Editing a nanobody against a lipocalin-like protein

A phenylalanine near the start of the target chain stands out at this site, where several residues of the starting nanobody gather around it. The target is a lipocalin-like domain-containing protein from Bacteroidales. The structures and binding effects described here, however plausible, are computed and have not been measured.

Target sequence: MVFNNQYLYQWHVNRNISPNERLTDEQKKPVGYFVFHNNKWLLINQRLNDLEDKTDGKKIPIGQAVELSEGKQILLSREEGGRLIIVQLANK

Starting nanobody: EVQLVESGGGLVQAGESLRLSCAASGSTSDIIMMGWYRQPPGKQREGVAAIFVGGLTLYAESVKGRFAISKANAKNTVYLQMNSLRPEDTAVYYCKVQTDSGAYWGQGTQVTVSS

The two are predicted to dock like this:
């Protein structure tokens, strides 16, 4: 089991948000946290209200995790500018 | 800043149990995860168990079914119940607290399991 310190922030999930001094302290908080566990990457949902595994049609509540398997489609936000991503794992 | 106080280590026989505790104080409102790592003799530090603010728990395969992590939210204290201990569990055990801004580590407590 490996825990990773890499954070997911609002500017990673919404193309209309940039990291700058005008963001509030709340907007600057991480919205997710990445963990490598049992040979799988997980995204832990910290503050995303709309996190959804689109491949399996499963909503991921705050405090739960989604597995980041190759090719999985993940909706990060339903707000305007919110991103839909496709997971691409490095070889091996 | 977060300050961590660990306790509960020691020397035990194989098959016995120990309970570790770690109390966090200071700026604790942004805690994401509390957990335990260990460093066996001559090896790199490895994750043992973690509990996230939403209640999700994760365990290393080598301890699953034998160790249980829990927390007392009102005290910002995490516990590791270690049952059916084996000589391979011998290590320095470290508490870790992950916050929105970074990680904090305890001083470590020695756990030694003799056969």
């Amino acid at each position: 089991m490996v825990f990773n310190n890499q954070y997911l922030y609002q500017w990673h999930v919404n193309r209309n948000i940039s990291p700058n001094e005008r963001l509030t302290d709340e907007q600057k908080k991480p919205v997710g946290y990445f963990v490598f566990h049992n040979n799988k990457w997980l995204l832990i949902n910290q503050r995303l209200n709309d996190l959804e595994d689109k491949t399996d049609g499963k909503k991921i509540p705050i405090g739960q995790a989604v597995e980041l398997s190759e090719g999985k489609q993940i909706l990060l936000s339903r707000e305007e500018g919110g991103r839909l991503i496709i997971v691409q794992l490095a070889n091996k | 800043e977060v300050q961590l106080v660990e306790s509960g280590g020691g020397l035990v026989q194989a098959g016995e149990s120990l309970r570790l505790s770690c109390a966090a104080s200071g700026s604790t409102s942004d805690i994401i995860m509390m957990g335990w790592y260990r460093q066996p003799p001559g090896k790199q530090r490895e994750g043992v168990a973690a509990i996230f603010v939403g209640g999700l728990t994760l365990y290393a395969e080598s301890v699953k079914g034998r160790f249980a992590i829990s927390k007392a939210n009102a005290k910002n204290t995490v516990y590791l119940q270690m049952n059916s201990l084996r000589p391979e569990d011998t290590a320095v055990y470290y508490c870790k607290v992950q916050t929105d801004s970074g990680a904090y580590w305890g001083q470590g407590t020695q756990v030694t399991v003799s056969s």

Numbering runs sequentially along each chain, without an antibody scheme. Every edit is to the nanobody, and each round is compared with the template, the best design so far.

1. Ile32→Asn replaces a CDR1 side chain that rests against the target's Tyr7 and Gln46. How would you describe its predicted impact on binding? Negative, most likely. Asn32 lies against target Tyr33 and Gln46, while the nanobody's Gln98 loses Tyr33 and its Gly102 loses a backbone hydrogen bond to Tyr7. This disturbance of CDR3 may explain the cost. The starting design remains the template.

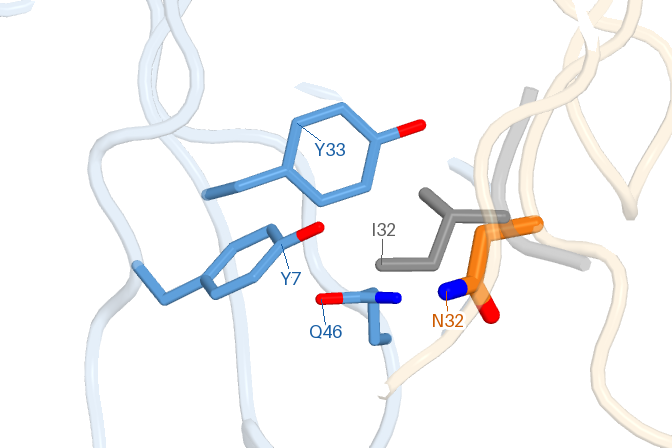
Ile32→Asn beside target Tyr7, Tyr33 and Gln46, with the old side chain gray, the new one orange and the target's residues blue. Only one of the repeated predictions is pictured each time, with dashes for its possible hydrogen bonds; a bond that most other predictions lack is treated as absent in the text.

2. Ile32→Asn returns with Tyr59→His and Ala103→Ser. Ile32 meets the target's Tyr7 and Gln46, Tyr59 in CDR2 grazes its Met1, His37 and Asn38, and Ala103 in CDR3 has no lasting contact. Does this set tend to improve or spoil predicted binding? It tends to spoil it badly. Asn32 keeps only Gln46, His59 brushes His37 and Asn38, and Ser103 just reaches Asn5. These small shifts hardly explain so large a drop.

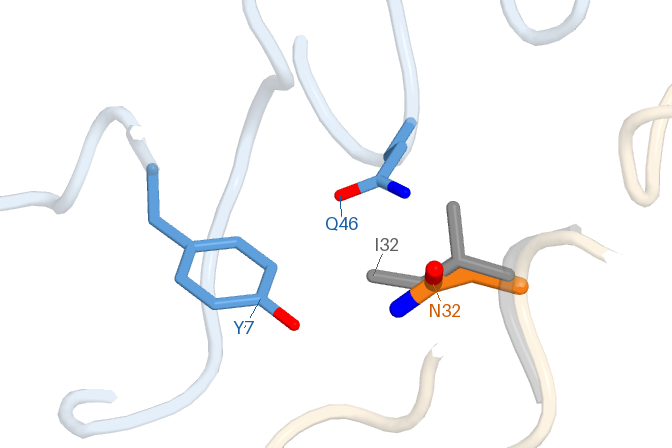
Ile32→Asn with target Tyr7 and Gln46.

3. Asp30→Ser, Leu56→Ile and Gly102→Ala alter each of the CDRs. Asp30 forms a salt bridge with the target's Lys29, Leu56 skims its Ile44, Gly63 and Ala65, and Gly102 bonds to its Tyr7. Is predicted binding lower or higher afterward? Much lower, with no dependable placement on the target. Serine cannot supply the salt bridge, but any of the edits could be responsible.

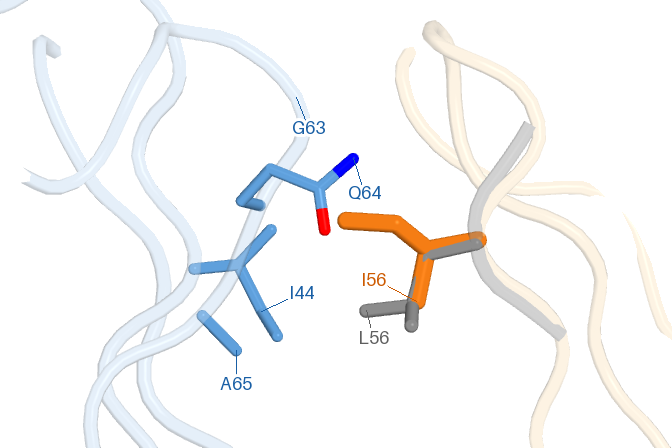
Leu56→Ile laid onto the template's pose, near target Ile44, Gly63, Gln64 and Ala65.

4. Asp30→Thr, Leu56→Pro and Leu58→Phe come together. Asp30 pairs with target Lys29, Leu56 lies lightly by Ile44, and Leu58 in CDR2 nestles against Phe3, His37 and Leu42. True or false: this variant is predicted to bind less tightly than the template. True, far less tightly, and its position is uncertain. A lost charge, a constrained backbone and a bulkier ring are all possible causes.

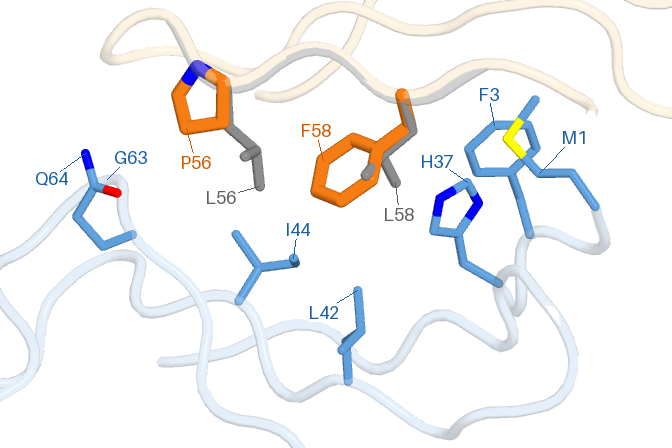
Leu58→Phe and Leu56→Pro laid onto the template's pose, near target Phe3, His37, Leu42 and Ile44.

5. Lys96→Arg, Asp100→Glu and Gly102→Ala each enlarge a CDR3 residue. Lys96 grazes the target's Phe3 and Tyr33, Asp100 meets its Pro30 and forms a salt bridge with Arg47, and Gly102 bonds to Tyr7. Is the variant expected to keep, gain or lose binding? Likely to lose a great deal, and no reliable complex emerges. The charges are preserved, so the loop may be sensitive to size and shape.

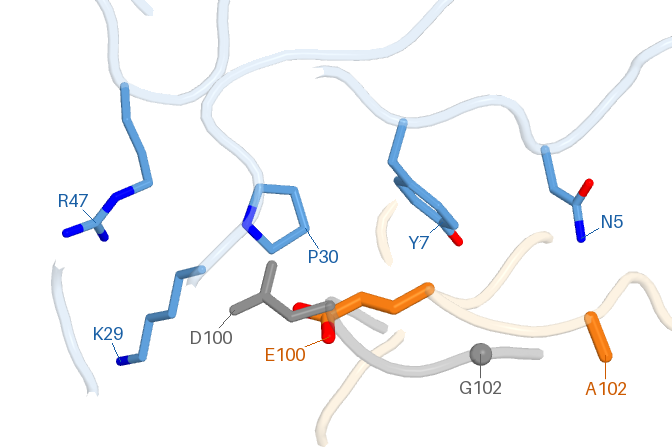
Asp100→Glu and Gly102→Ala with target Tyr7, Pro30 and Arg47.

6. Leu56→Arg changes a CDR2 residue in faint contact with the target's Ile44, Gly63 and Ala65. Is the variant predicted to gain or lose affinity? Likely to lose it heavily, with no settled binding position. This small nonpolar patch probably suits a long, charged side chain poorly, so even a light contact can restrict what fits.

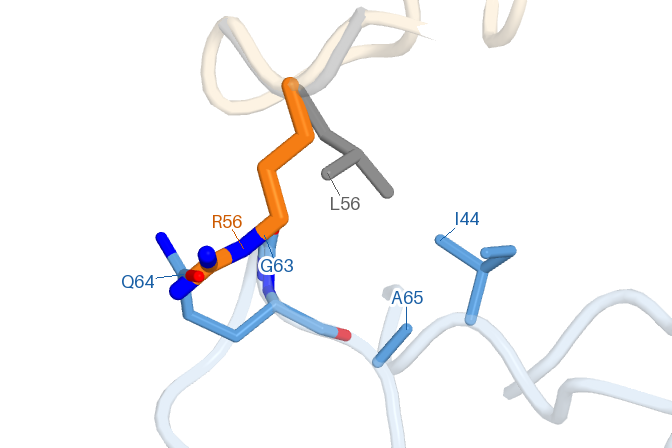
Leu56→Arg laid onto the template's pose, near target Ile44, Gly63, Gln64 and Ala65.

7. Phe52→Asn removes a CDR2 ring that lies against the target's Tyr33, Val35 and Ile44. What is its predicted impact on binding? Negligible, most likely, so the template stays. Asn52 hydrogen-bonds to the backbone of target Gly63, and the nanobody's Leu56 settles onto Ile44. These gains may offset the missing ring and the contacts lost from Ile32 to target Tyr7 and from Gln98 to target Tyr33.

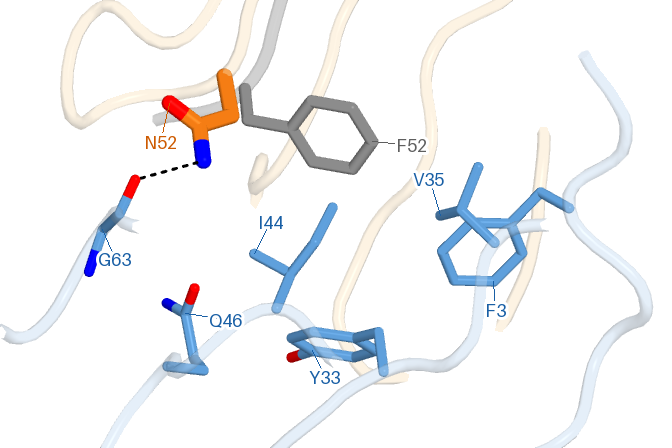
Phe52→Asn with target Tyr33, Val35, Ile44 and Gly63.

8. Gly102→Asp adds a side chain where the CDR3 backbone hydrogen-bonds to the target's Tyr7. Does it tend to improve or spoil modelled binding? It tends to spoil it. Asp102 only brushes Tyr7, the bond disappears, and the nanobody's Ile32 also leaves that ring. Glycine's small size and flexibility probably let the loop make this close approach.

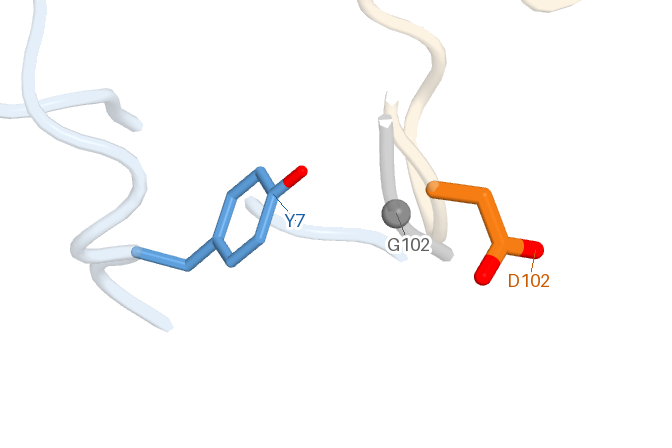
Gly102→Asp beside target Tyr7.

9. Leu58→Tyr, Tyr59→His and Gly102→Met are combined. Leu58 sits against target Phe3, His37 and Leu42, Tyr59 skims Met1, His37 and Asn38, and Gly102 bonds to Tyr7. Is predicted binding now lower or higher? Far lower, and the nanobody cannot be placed with confidence. Crowding at position 58 or 102 is plausible, though the effects cannot be separated.

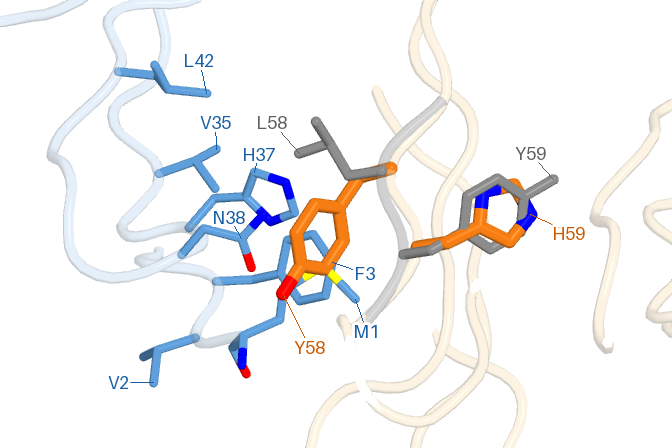
Leu58→Tyr and Tyr59→His laid onto the template's pose, near target Met1, Phe3, His37, Asn38 and Leu42.

10. Tyr59→Pro joins Asp100→Asn and Ser101→Ala. Tyr59 grazes target Met1, His37 and Asn38, Asp100 engages Pro30 and Arg47, and Ser101 brushes Tyr7. True or false: the variant is expected to bind less tightly than the template. True, by a wide margin. Asn100 keeps Pro30 but lacks the salt bridge, and both Ala101 and Gly102 lose their links to Tyr7. These losses may outweigh a new contact between nanobody Met33 and target Phe3.

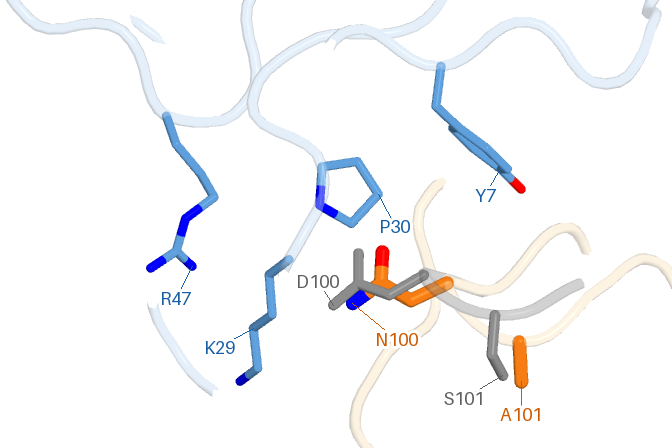
Asp100→Asn and Ser101→Ala with target Tyr7, Lys29, Pro30 and Arg47.

11. Ile32→Tyr, Phe52→Val and Asp100→Gln change residues that meet, respectively, the target's Tyr7 and Gln46, its Tyr33, Val35 and Ile44, and its Pro30 and Arg47. Should we expect the variant to keep, gain or lose binding? Likely to lose much of it, with no trustworthy arrangement of the complex. Glutamine removes the charge facing Arg47, but the reshaped hydrophobic contacts may matter too.

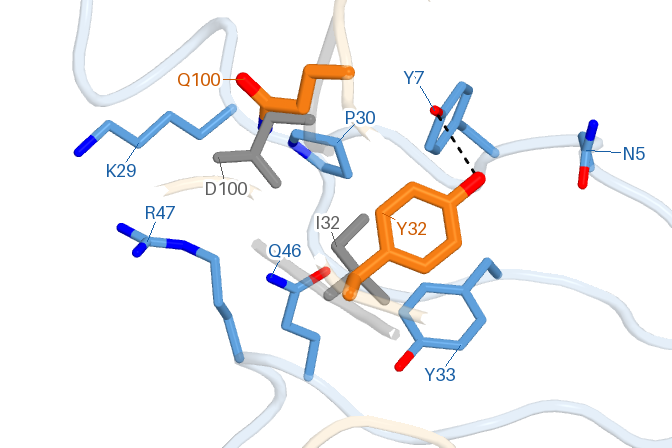
Asp100→Gln and Ile32→Tyr with target Tyr7, Pro30, Tyr33, Gln46 and Arg47.

12. Ile32→Asn, Phe52→Asn and Ala103→Ser introduce small polar side chains. Ile32 rests against target Tyr7 and Gln46, Phe52 covers Tyr33, Val35 and Ile44, and Ala103 has no regular partner. Is the variant predicted to gain or lose affinity? Likely to gain it, and this becomes the template. Asn32 hydrogen-bonds to target Tyr33 and Gln46, Asn52 to Tyr33 and the Gly63 backbone, and Ser103 to Asn5. Nanobody Met33 now lies against target Phe3, Tyr33 and Val35, while Gln98 gives up its bonds to the target's tyrosines. Neither asparagine helped alone, which suggests that the edits cooperate.

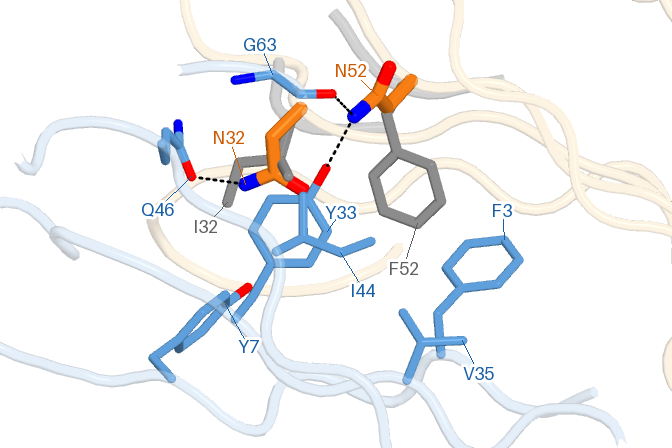
Phe52→Asn and Ile32→Asn with target Tyr33, Val35, Ile44, Gln46 and Gly63.

13. Tyr59→His shrinks a CDR2 ring that now only skims the target's His37 and Asn38. How would you describe its predicted impact? Positive, most likely, and the edit joins the template. His59 just brushes His37, so the contacts do not explain the gain. This design differs from that of round 2 only by Phe52→Asn, showing how strongly that edit's predicted value depends on its background.

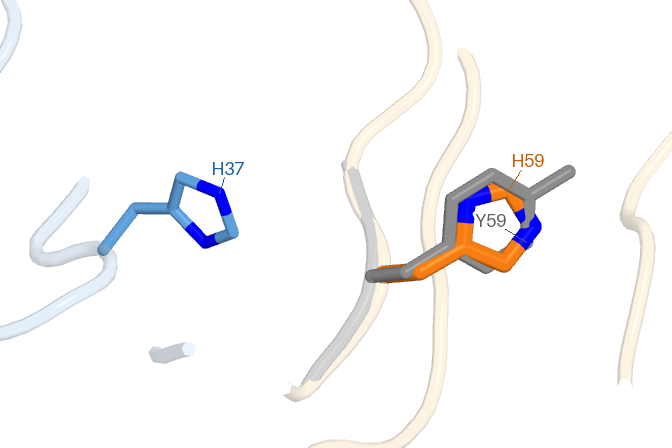
Tyr59→His beside target His37.

14. Lys96→Asn, Asp100→Trp and Ser101→Asp rework CDR3. Lys96 now lies against target Phe3 and hydrogen-bonds to its backbone and to Asn4, Asp100 engages Pro30 and Arg47, and Ser101 grazes Tyr7. Do they tend to improve or spoil predicted binding? They tend to spoil it severely. Trp100 reaches Tyr7 and Pro30, but the salt bridge goes, Asn96 scarcely meets Phe3, and nanobody Tyr37 shifts from Phe3 to Met1. The added ring apparently cannot compensate.

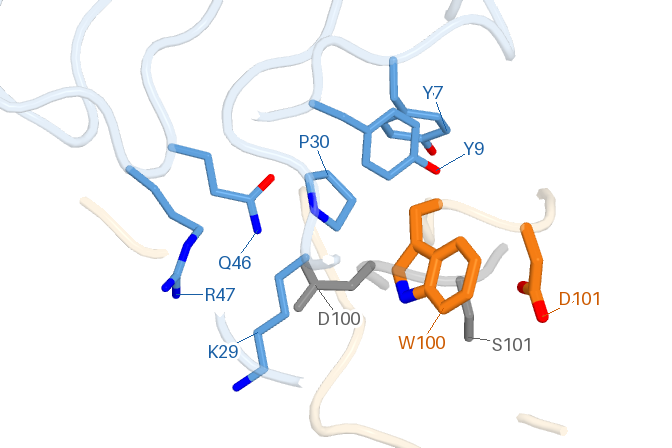
Asp100→Trp and Ser101→Asp with target Tyr7, Pro30 and Arg47.

15. Ser101→Ala, Gly102→Tyr and Ser103→Asp change consecutive CDR3 residues. Ser101 brushes the target's Tyr7, Gly102 bonds to it, and Ser103 bonds to Asn5 through both backbone and side chain. Is predicted binding lower or higher? Much lower. Ala101 and Tyr102 hold no lasting contact, Asp103 only grazes Tyr7, and nanobody Asn52 loses its bond to target Tyr33. Losing the loop's hydrogen bonds probably loosens the wider interface.

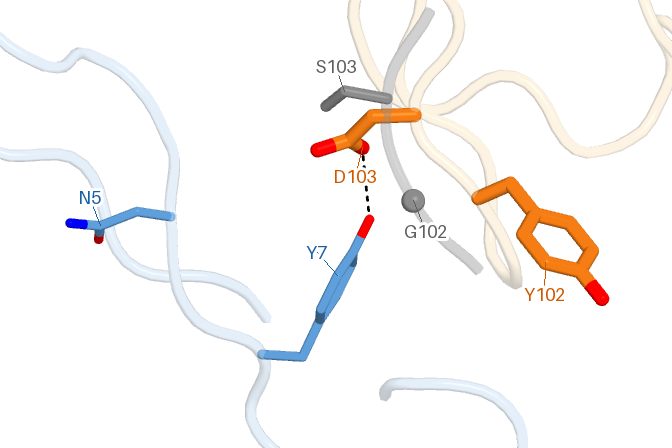
Ser103→Asp and Gly102→Tyr with target Asn5 and Tyr7.

16. Asn32→Leu, Ala50→Pro and Gly102→Leu add nonpolar bulk. Asn32 touches and bonds to the target's Tyr33, Ala50 in CDR2 sits against its Met1 and Phe3, and Gly102 bonds to Tyr7. True or false: the variant is predicted to bind less tightly than the template. True, far less tightly, and no clear binding position emerges. Proline could distort the strand, or either leucine could crowd the interface.

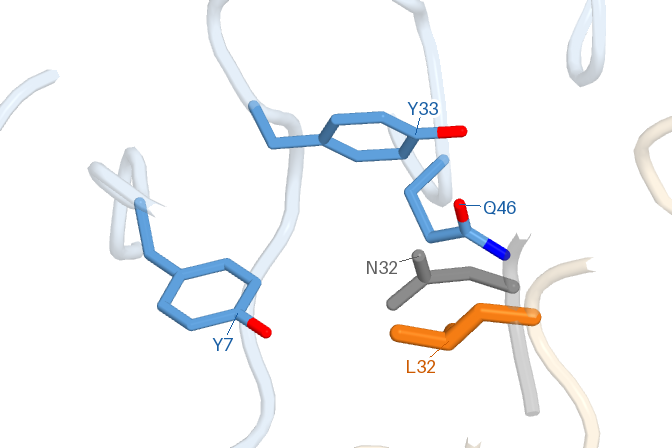
Asn32→Leu with target Tyr7, Tyr33 and Gln46.

17. Ala50→Phe puts a ring in place of the methyl group touching the target's Met1 and Phe3. Is the variant expected to keep, gain or lose binding? Likely to lose a great deal. Phe50 makes no stable target contact. Nanobody Glu61 gains a bond to target Asn38, but Met33 leaves Phe3, Asn52 loses its bond to Tyr33, and Leu56 leaves Ile44. The ring probably takes up room that Phe3 needs.

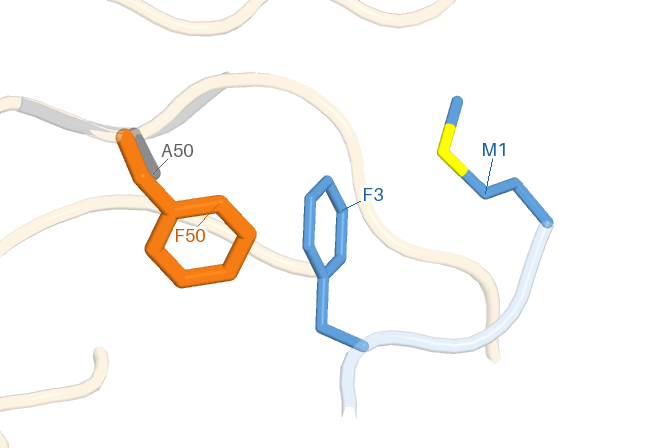
Ala50→Phe beside target Met1 and Phe3.

18. Asp100→Tyr replaces the CDR3 residue that meets the target's Pro30 and pairs with its Arg47. Is the variant predicted to gain or lose affinity? Likely to lose it sharply. Tyr100 spreads over target Lys29, Pro30 and Gln46 and hydrogen-bonds to Gln46, but the salt bridge is gone and nanobody Gln98 slips from Asn5 and Tyr7. A compact acid seems to suit this spot better than a broad ring.

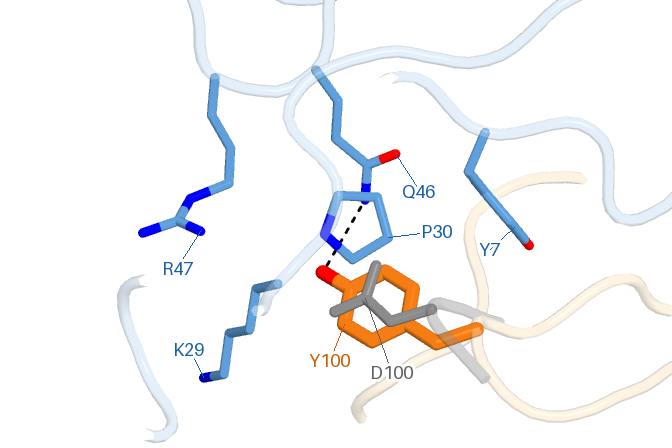
Asp100→Tyr with target Lys29, Pro30, Gln46 and Arg47.

19. Leu58→Thr, Gln98→Tyr and Asp100→Asn are made together. Leu58 rests against target Met1, Val35, His37 and Leu42, Gln98 touches Phe3 and Tyr7 and bonds to the Asn5 backbone, and Asp100 engages Pro30 and Arg47. What is the predicted impact on binding? Strongly negative, most likely, with the nanobody's placement left uncertain. Hydrophobic contact, hydrogen bonding and charge all change, so no single edit can be blamed.

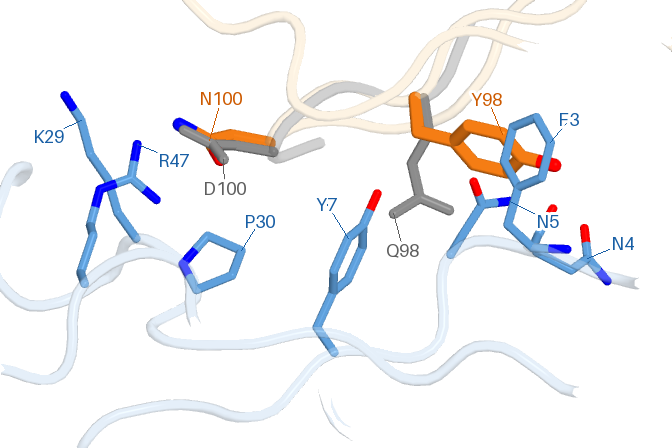
Gln98→Tyr and Asp100→Asn laid onto the template's pose, near target Phe3, Asn5, Tyr7, Pro30 and Arg47.

The best design is the template from round 13, carrying Ile32→Asn, Phe52→Asn, Tyr59→His and Ala103→Ser. It is predicted to bind far better than the starting nanobody, and its interface is modelled with confidence.

Final nanobody: EVQLVESGGGLVQAGESLRLSCAASGSTSDINMMGWYRQPPGKQREGVAAINVGGLTLHAESVKGRFAISKANAKNTVYLQMNSLRPEDTAVYYCKVQTDSGSYWGQGTQVTVSS

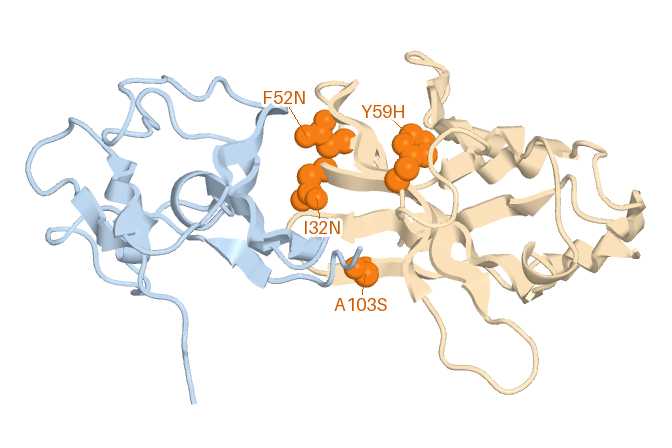
The whole final complex, with the target pale blue, the nanobody pale orange and the side chains that differ from the start as orange spheres.

The predictions favor a binder that fits closely around the target's Phe3, using Met33, Tyr37, Lys96, Gln98 and a small Ala50. Leucines at nanobody positions 56 and 58 cover the target's nonpolar Ile44, Val35 and Leu42. Small polar residues are favored as a set: Asn32 and Asn52 at target Tyr33, and Ser103 at target Asn5. Histidine is preferred to tyrosine at position 59 in that background, for reasons that remain unclear.

In CDR3, the predictions favor backbone hydrogen bonds from Thr99 and Gly102 to target Tyr7, and a short acid, Asp100, facing target Arg47. They argue against a bulky ring at position 50, arginine at 56, replacing Asp100 and adding a side chain at 102, although many of the substitutions at these positions were tried only alongside other edits.